# Designing a minibinder against a viral tail completion protein

The target was a viral tail completion protein: MENNEYQWVSDFKVKIASYLKMKIPQSHPKAYVTDKSKDLSDPTFPTVYFHAMPFTETGQDLEARSVNGITASYQVDVITNKSQEEAEAIMSTVAGLFKRLRFQITSMPEFNNTSQDTYRSTARFRRTVGADDTL

The starting design was a 63-residue minibinder: QNEESEEERFYNYMREFFRKKYGEEGAELYERLVAEDYDYATIYKIFKKRFGFNDADLDELLR

In silico complex, binder last:
């Protein structure tokens, strides 16, 4: 029964993962969308790697006895071997999806891979969400 | 162990999603496509062709 206090957080993560995995390929059919870091050791191109950073509790509960809200944070890395324009186009789609999910973009650092044959775009997204919030 | 649990939750979520929309036929189709290792772009196209699944239906994944 104690898992029920955090079930909605697990459900929230599953909904986001399912949405990104199904939605991103609609605009970018060759994009491999994954939340598993092991897929980066021998990546296909283009790859969209997303992962949840550690969530923190934010609560309206004055007694702090239950999880009423969290700050959800994601980092997304788009990695391609074609061009920086492709990396940015895919990230623009990703950012649009996170904006529809009411996330705020908090960081969009650009950096190159150590290889001259790859292009990368990285962004971070954040939203405070409660158990009763709709996506 | 936890990663397997998360993958089981994703699989079950998607299967139940398609069962709710298209009955046992939808759930069984999803199970088969996953067992045959189809990617999600292909799964979308198959459901689009078979059932008219579309972008508006994708938004229901969030509900």

Every structure and binding outcome here was predicted by computation, not measured.

1. In the N12Y variant, predicted recognition of the target improved over the starting design. Position 12 lay in the binder's first helix, and neither the small asparagine nor the larger, aromatic tyrosine made a lasting contact with the target, so the contacts did not explain the gain. N12Y was kept, and this variant became the incumbent, the best design so far and the basis for the next substitution.

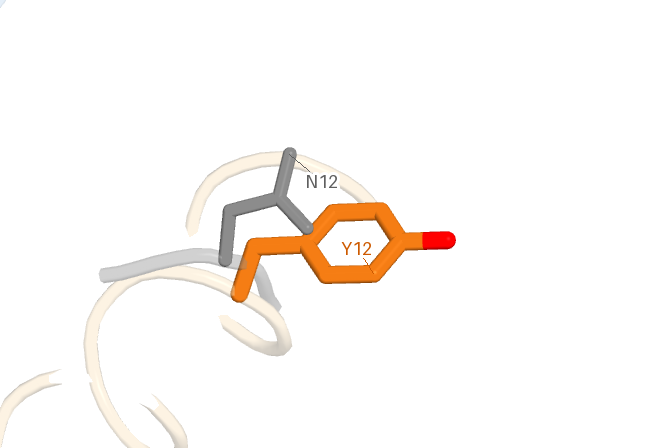
N12Y, with the old side chain in gray and the new one in orange; target residues, blue in close-ups, are too distant to appear here. Dashes in these pictures mark polar contacts in a single prediction; some don't hold up in repeat predictions, and the text doesn't count them.

2. As a variant of the incumbent, Y13F was predicted to be a weaker binder. Tyr13, in the binder's first helix, rested against the target's Val14, Lys15 and Ser18, and phenylalanine met the same residues. Only the hydroxyl had been removed, which suggested that it contributed something, although the contacts did not show what. Tyr13 stayed.

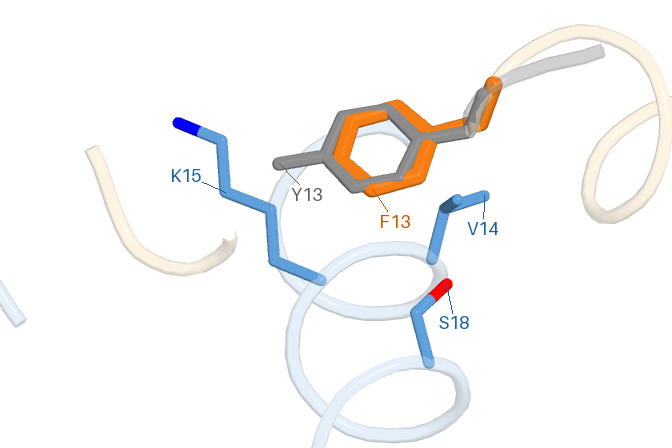
Y13F beside the target's Val14, Lys15 and Ser18.

3. L61Q was flagged for a large predicted loss of affinity. Leu61, in the binder's fourth helix, lay against the target's Ser18 and Met22. With glutamine there, the binder could not be placed reliably on the target, leaving no new contacts to read. A polar amide was probably a poor replacement for a hydrocarbon side chain next to methionine. The substitution was dropped.

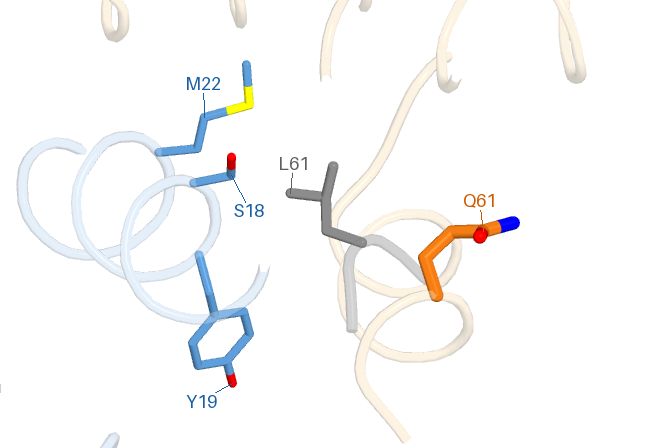
L61Q with the target's Ser18, Tyr19 and Met22.

4. Predicted binding after L62N deteriorated sharply. The binder's Leu62, also in the fourth helix, nestled among the target's Tyr19, Leu101 and Leu135. Asparagine gave no trustworthy model of the complex. Those target side chains formed a hydrophobic patch, which a smaller, polar residue would be expected to cover poorly. Leu62 was retained.

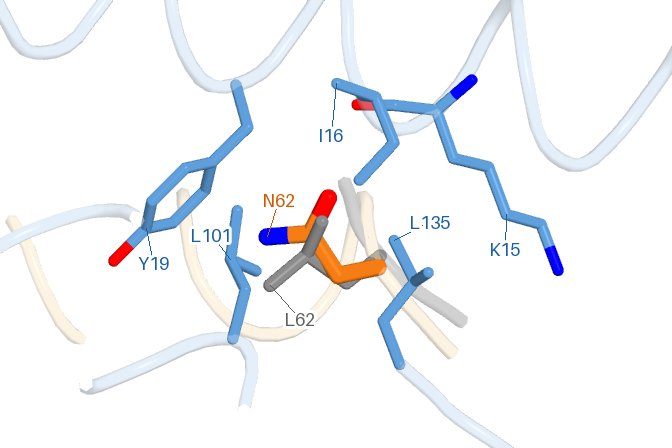
L62N among the target's Lys15, Ile16, Tyr19, Leu101 and Leu135.

5. In the R9Q variant, computed recognition of the target was about equal to the incumbent's. Arg9, in the binder's first helix, hydrogen-bonded to the target's Ser10 and leaned on its Val14, and glutamine did the same. The positive charge therefore seemed dispensable when a neutral side chain could supply those contacts. With nothing gained, the incumbent stood.

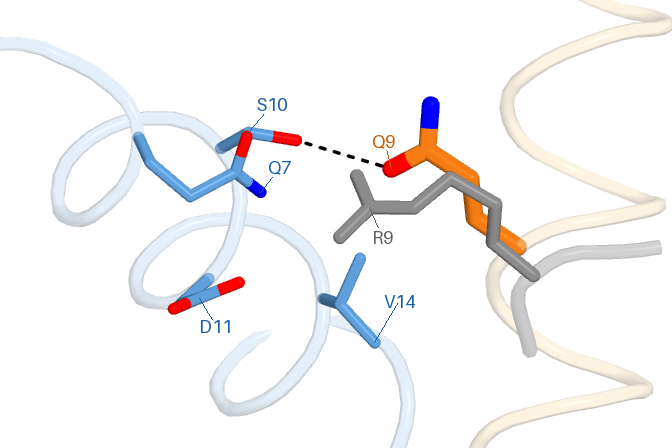
R9Q near the target's Gln7, Ser10, Asp11 and Val14.

6. L62D made the incumbent a far weaker binder in the prediction. Leucine's contacts with the target's Tyr19, Leu101 and Leu135 gave way to a complex too uncertain to interpret. Burying a carboxylate is costly because it must shed its bound water, but neutral asparagine had also fared badly here, so the likelier common cause was the loss of hydrophobic packing. The binder kept Leu62.

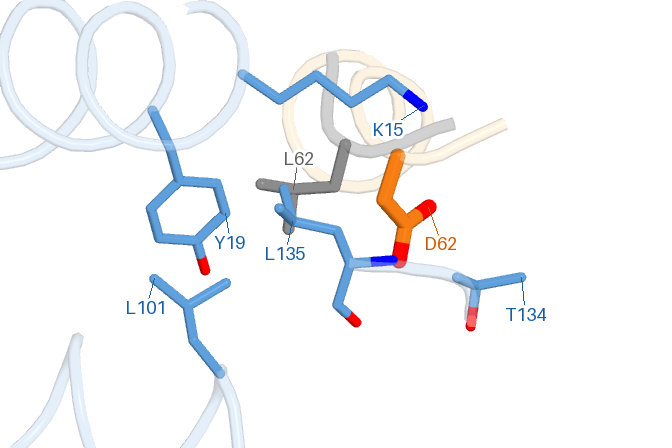
L62D with the target's Lys15, Tyr19, Leu101, Thr134 and Leu135.

7. R9Y was flagged for a predicted gain in affinity. The binder's new Tyr9 traded arginine's hydrogen bond to target Ser10 for hydrogen bonds to target Gln7 and Asp11, while lying against Gln7, Ser10 and Val14. A rigid ring with a polar tip appeared to suit this partly polar, partly hydrophobic stretch of helix. Nearby, binder Phe10 and Met14 picked up target Val14, and binder Tyr13 reached target Asp11. Phe10 and Tyr13 let go of target Lys21 and Lys15, respectively, and binder Glu6 no longer sat close to the like-charged target Asp35. R9Y joined N12Y in the incumbent.

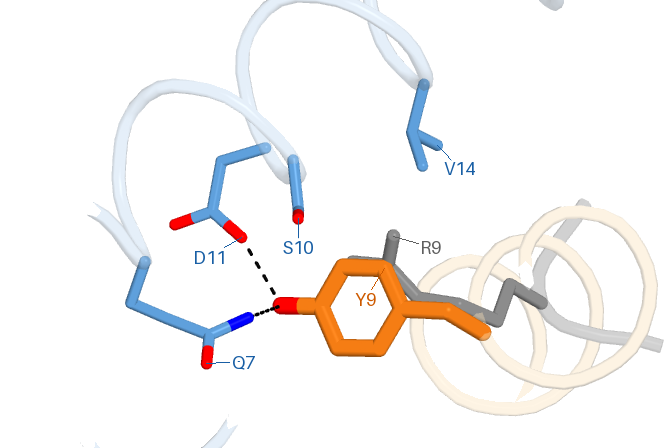
R9Y alongside the target's Gln7, Ser10, Asp11 and Val14.

8. Modelled binding after D55V fell steeply. Asp55, in the binder's fourth helix, formed a salt bridge with the target's Lys23 and a hydrogen bond with its Gln26. The valine variant yielded no dependable bound arrangement. A nonpolar side chain can make neither interaction, which plausibly accounted for the loss, and valine's branched shape is also a poor fit for helices. Asp55 remained.

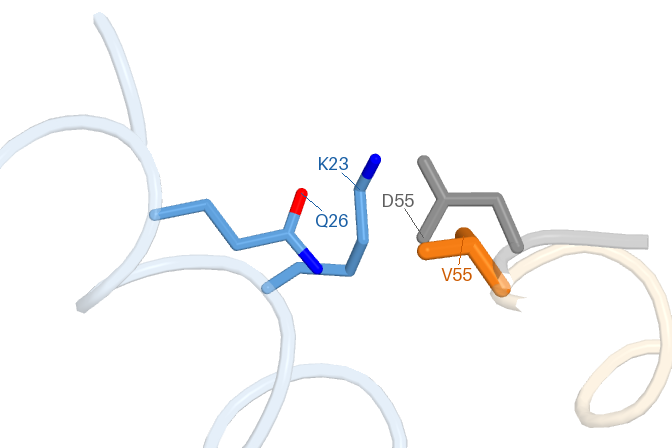
D55V, laid onto the earlier design's pose, with the target's Lys23 and Gln26.

9. In the Y13F variant, now built on the design carrying Tyr9, predicted recognition was poorer than in the incumbent. The binder's Tyr13 touched the target's Asp11 and Val14, and phenylalanine kept those neighbors and added Lys15. The extra contact did not make a better design. Tyrosine had been preferred in both backgrounds, for reasons the contacts left unclear, and it stayed.

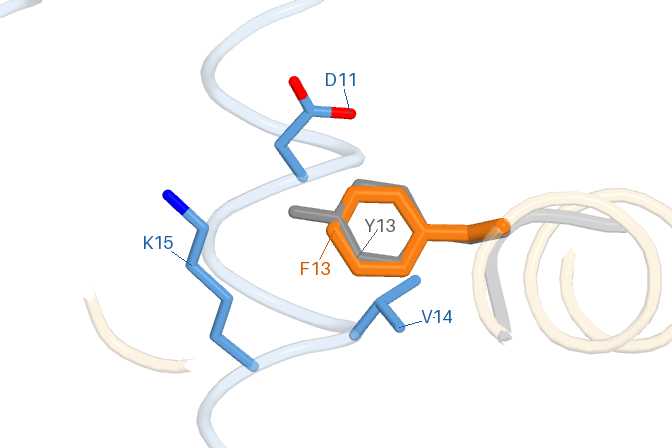
Y13F next to the target's Asp11, Val14 and Lys15.

10. As a variant of the incumbent, D59Y was computed to bind more weakly. Asp59, in the binder's fourth helix, only grazed the target's Tyr19 and Arg100 in the incumbent's model. Tyrosine settled against both, but binder Leu62 lost its contact with target Leu101. The bulky ring may have made its own contacts at the expense of more valuable packing nearby. It was not carried forward.

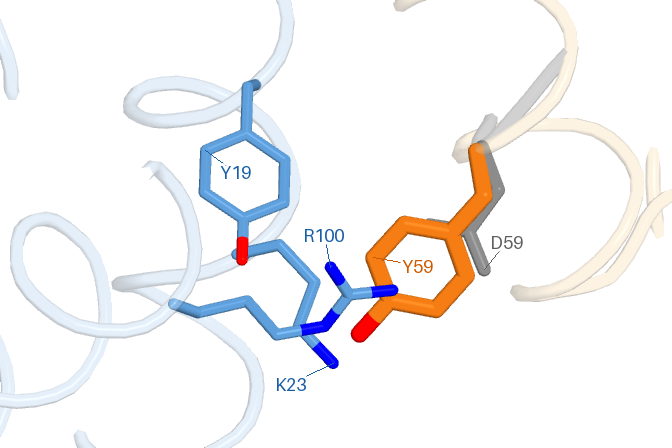
D59Y with the target's Tyr19, Lys23 and Arg100.

11. D59A was flagged as making little difference to predicted affinity. Alanine gave up aspartate's glancing contacts with the target's Tyr19 and Arg100 and made no consistent ones of its own. That tolerance suggested that tyrosine's trouble at this position had come from added bulk more than from the missing charge. The incumbent kept Asp59.

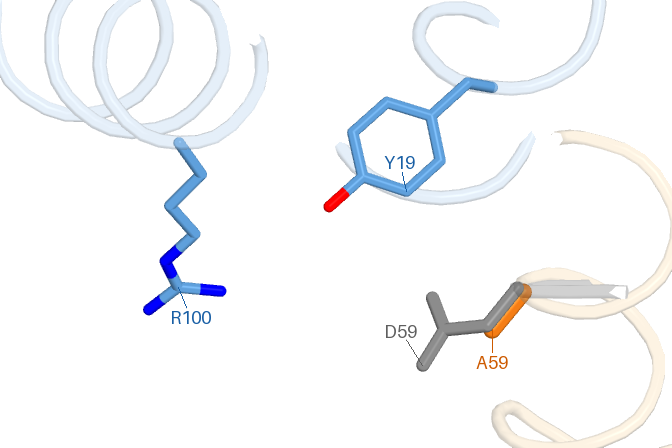
D59A near the target's Tyr19 and Arg100.

12. Predicted binding after E3S deteriorated. Glu3, near the start of the binder's first helix, hydrogen-bonded to the target's Ser37, whereas serine held no stable contact. Serine can form hydrogen bonds too, but it was probably too short to span this gap. Glu3 was retained.

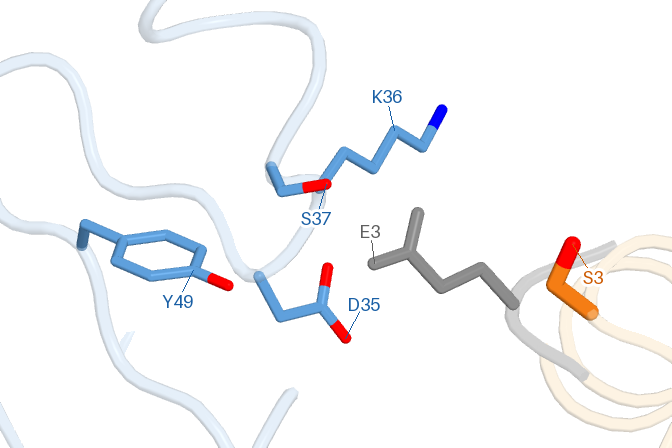
E3S with the target's Asp35, Lys36, Ser37 and Tyr49.

13. In the Y9F variant, modelled recognition was far poorer than in the incumbent. The ring still lay on the target's Ser10 and Val14, but the hydrogen bonds to its Gln7 and Asp11 vanished, as did the packing against Gln7. Binder Tyr13, Met14 and Ala41 lost target Asp11, Val14 and Pro25, respectively, and binder Glu6 returned to the vicinity of target Asp35. New contacts from binder Phe10 to target Lys21 and from binder Tyr13 to target Ser18 did not compensate. This substitution isolated the hydroxyl, which seemed to help seat the wider interface. Tyr9 stayed.

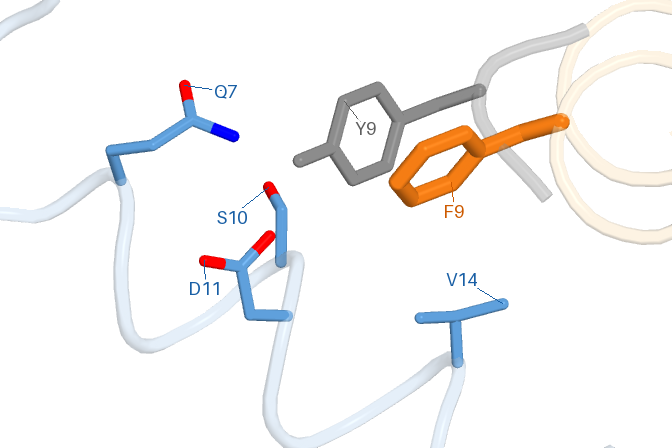
Y9F beside the target's Gln7, Ser10, Asp11 and Val14.

14. R63L was predicted to be a much weaker binder than the incumbent. Arg63, the binder's last residue, lay just beyond the fourth helix and made a backbone hydrogen bond with the target's Lys15. Leucine merely brushed target Lys15 and Thr134, while binder Tyr13 gained a contact with that lysine. Since the lost bond involved backbone, arginine may have helped indirectly, by positioning the end of the chain. Arg63 was kept.

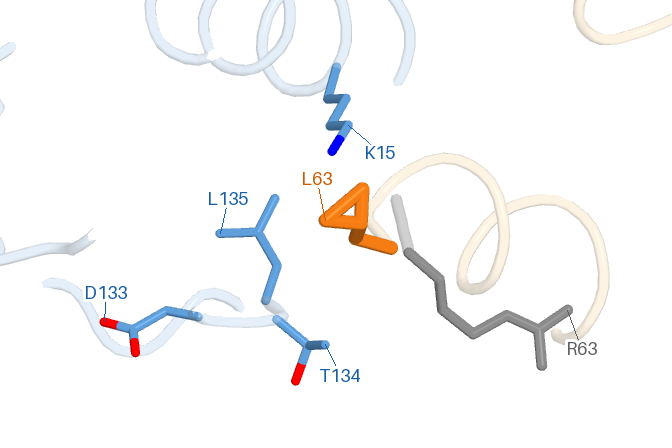
R63L with the target's Lys15, Asp133, Thr134 and Leu135.

15. Y44E was flagged as roughly neutral for predicted affinity. Tyr44, in the binder's third helix, pressed against the target's Met22. Glutamate preserved that contact and added a hydrogen bond to target Gln26, and binder Phe53 also came to rest on Met22. These additions may have offset the loss of the ring, but they brought no net advantage, and the incumbent was unchanged.

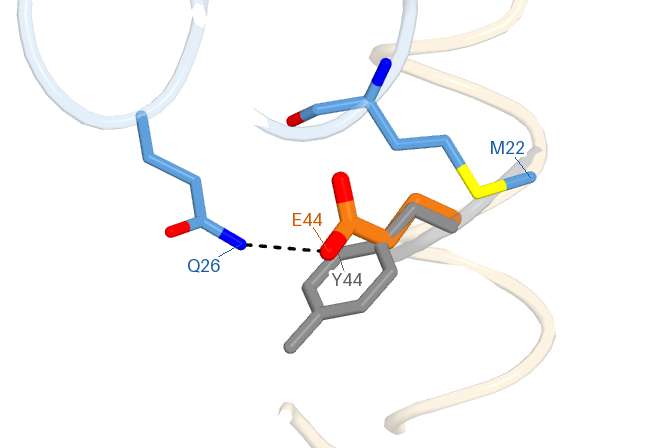
Y44E near the target's Met22 and Gln26.

16. Computed binding after A41G improved. Ala41, in the binder's third helix, sat against the target's Pro25, whereas glycine only skimmed target Lys21 and Pro25. Binder Met14 also lost its contact with target Val14. Thinner contacts did not explain the gain, especially as glycine usually destabilizes a helix, though removing the methyl group might have eased a tight fit. A41G was added to the incumbent.

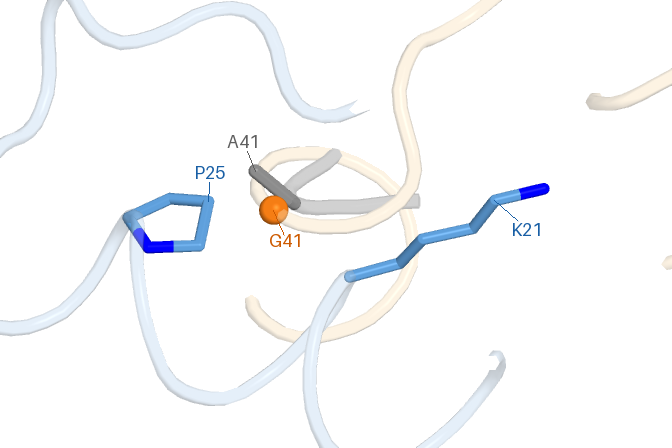
A41G beside the target's Lys21 and Pro25.

17. In the D55E variant, predicted recognition was on a par with the incumbent's. Glutamate reproduced aspartate's salt bridge to the target's Lys23 and hydrogen bond to its Gln26, despite being a methylene longer. Set beside the valine result, this suggested that the carboxylate mattered more than its exact reach. The binder kept Asp55.

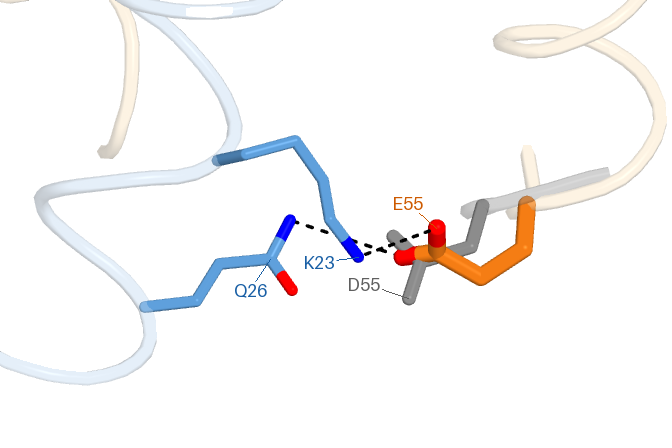
D55E with the target's Lys23 and Gln26.

18. As a variant of the incumbent, L62I was modelled as an about equally effective binder. Leu62 by now contacted the target's Lys15, Tyr19, Leu101 and Leu135. Isoleucine held only Lys15 and Tyr19, and binder Glu7 stopped packing against target Lys36. Given how asparagine and aspartate had fared, hydrophobic character appeared to count for more here than the precise set of neighbors. The substitution was not adopted.

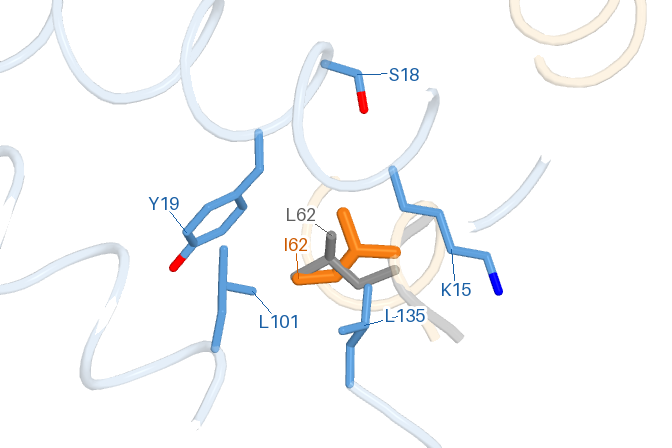
L62I among the target's Lys15, Ser18, Tyr19, Leu101 and Leu135.

The best design overall was N12Y+R9Y+A41G, which had a confidently modelled interface and was predicted to bind far better than the starting design.

Its sequence was: QNEESEEEYFYYYMREFFRKKYGEEGAELYERLVAEDYDYGTIYKIFKKRFGFNDADLDELLR

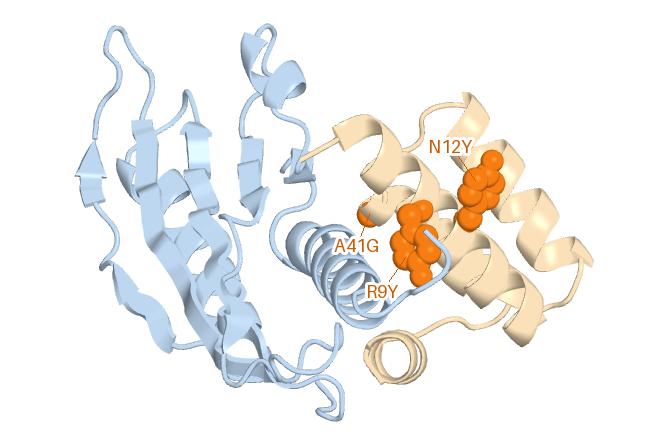
The final complex, with the target in pale blue, the binder in pale orange and the side chains that differ from the start as orange spheres.

On the binder's first helix, the predictions favored tyrosine at position 9, with its ring against the target's Ser10 and Val14 and its hydroxyl available to the target's Gln7 and Asp11. They also preferred tyrosine to phenylalanine at position 13, and a glutamate at position 3 that could reach target Ser37. Binder Phe10 and Met14 added packing, and binder Glu6 and Glu7 formed salt bridges with target Lys13 and Lys36, though none of these was varied.

At the other end of the binder, the predictions favored hydrophobic side chains with polar ones alongside: leucine at 61, leucine or isoleucine at 62 against target Tyr19, aspartate or glutamate at 55 facing target Lys23 and Gln26, and arginine at 63 beside target Lys15. Binder Tyr40 and Leu58, both untested, covered target Met22. Position 44 tolerated glutamate and position 59 tolerated alanine, while tyrosine at 12 and glycine at 41 helped without a clear structural reason.

The changes to avoid, by these predictions, were polar residues at binder positions 61 and 62, valine in place of the acid at 55, leucine at 63 and phenylalanine at 9. Smaller penalties came with removing the hydroxyl at 13, shortening the side chain at 3 and placing a bulky ring at 59.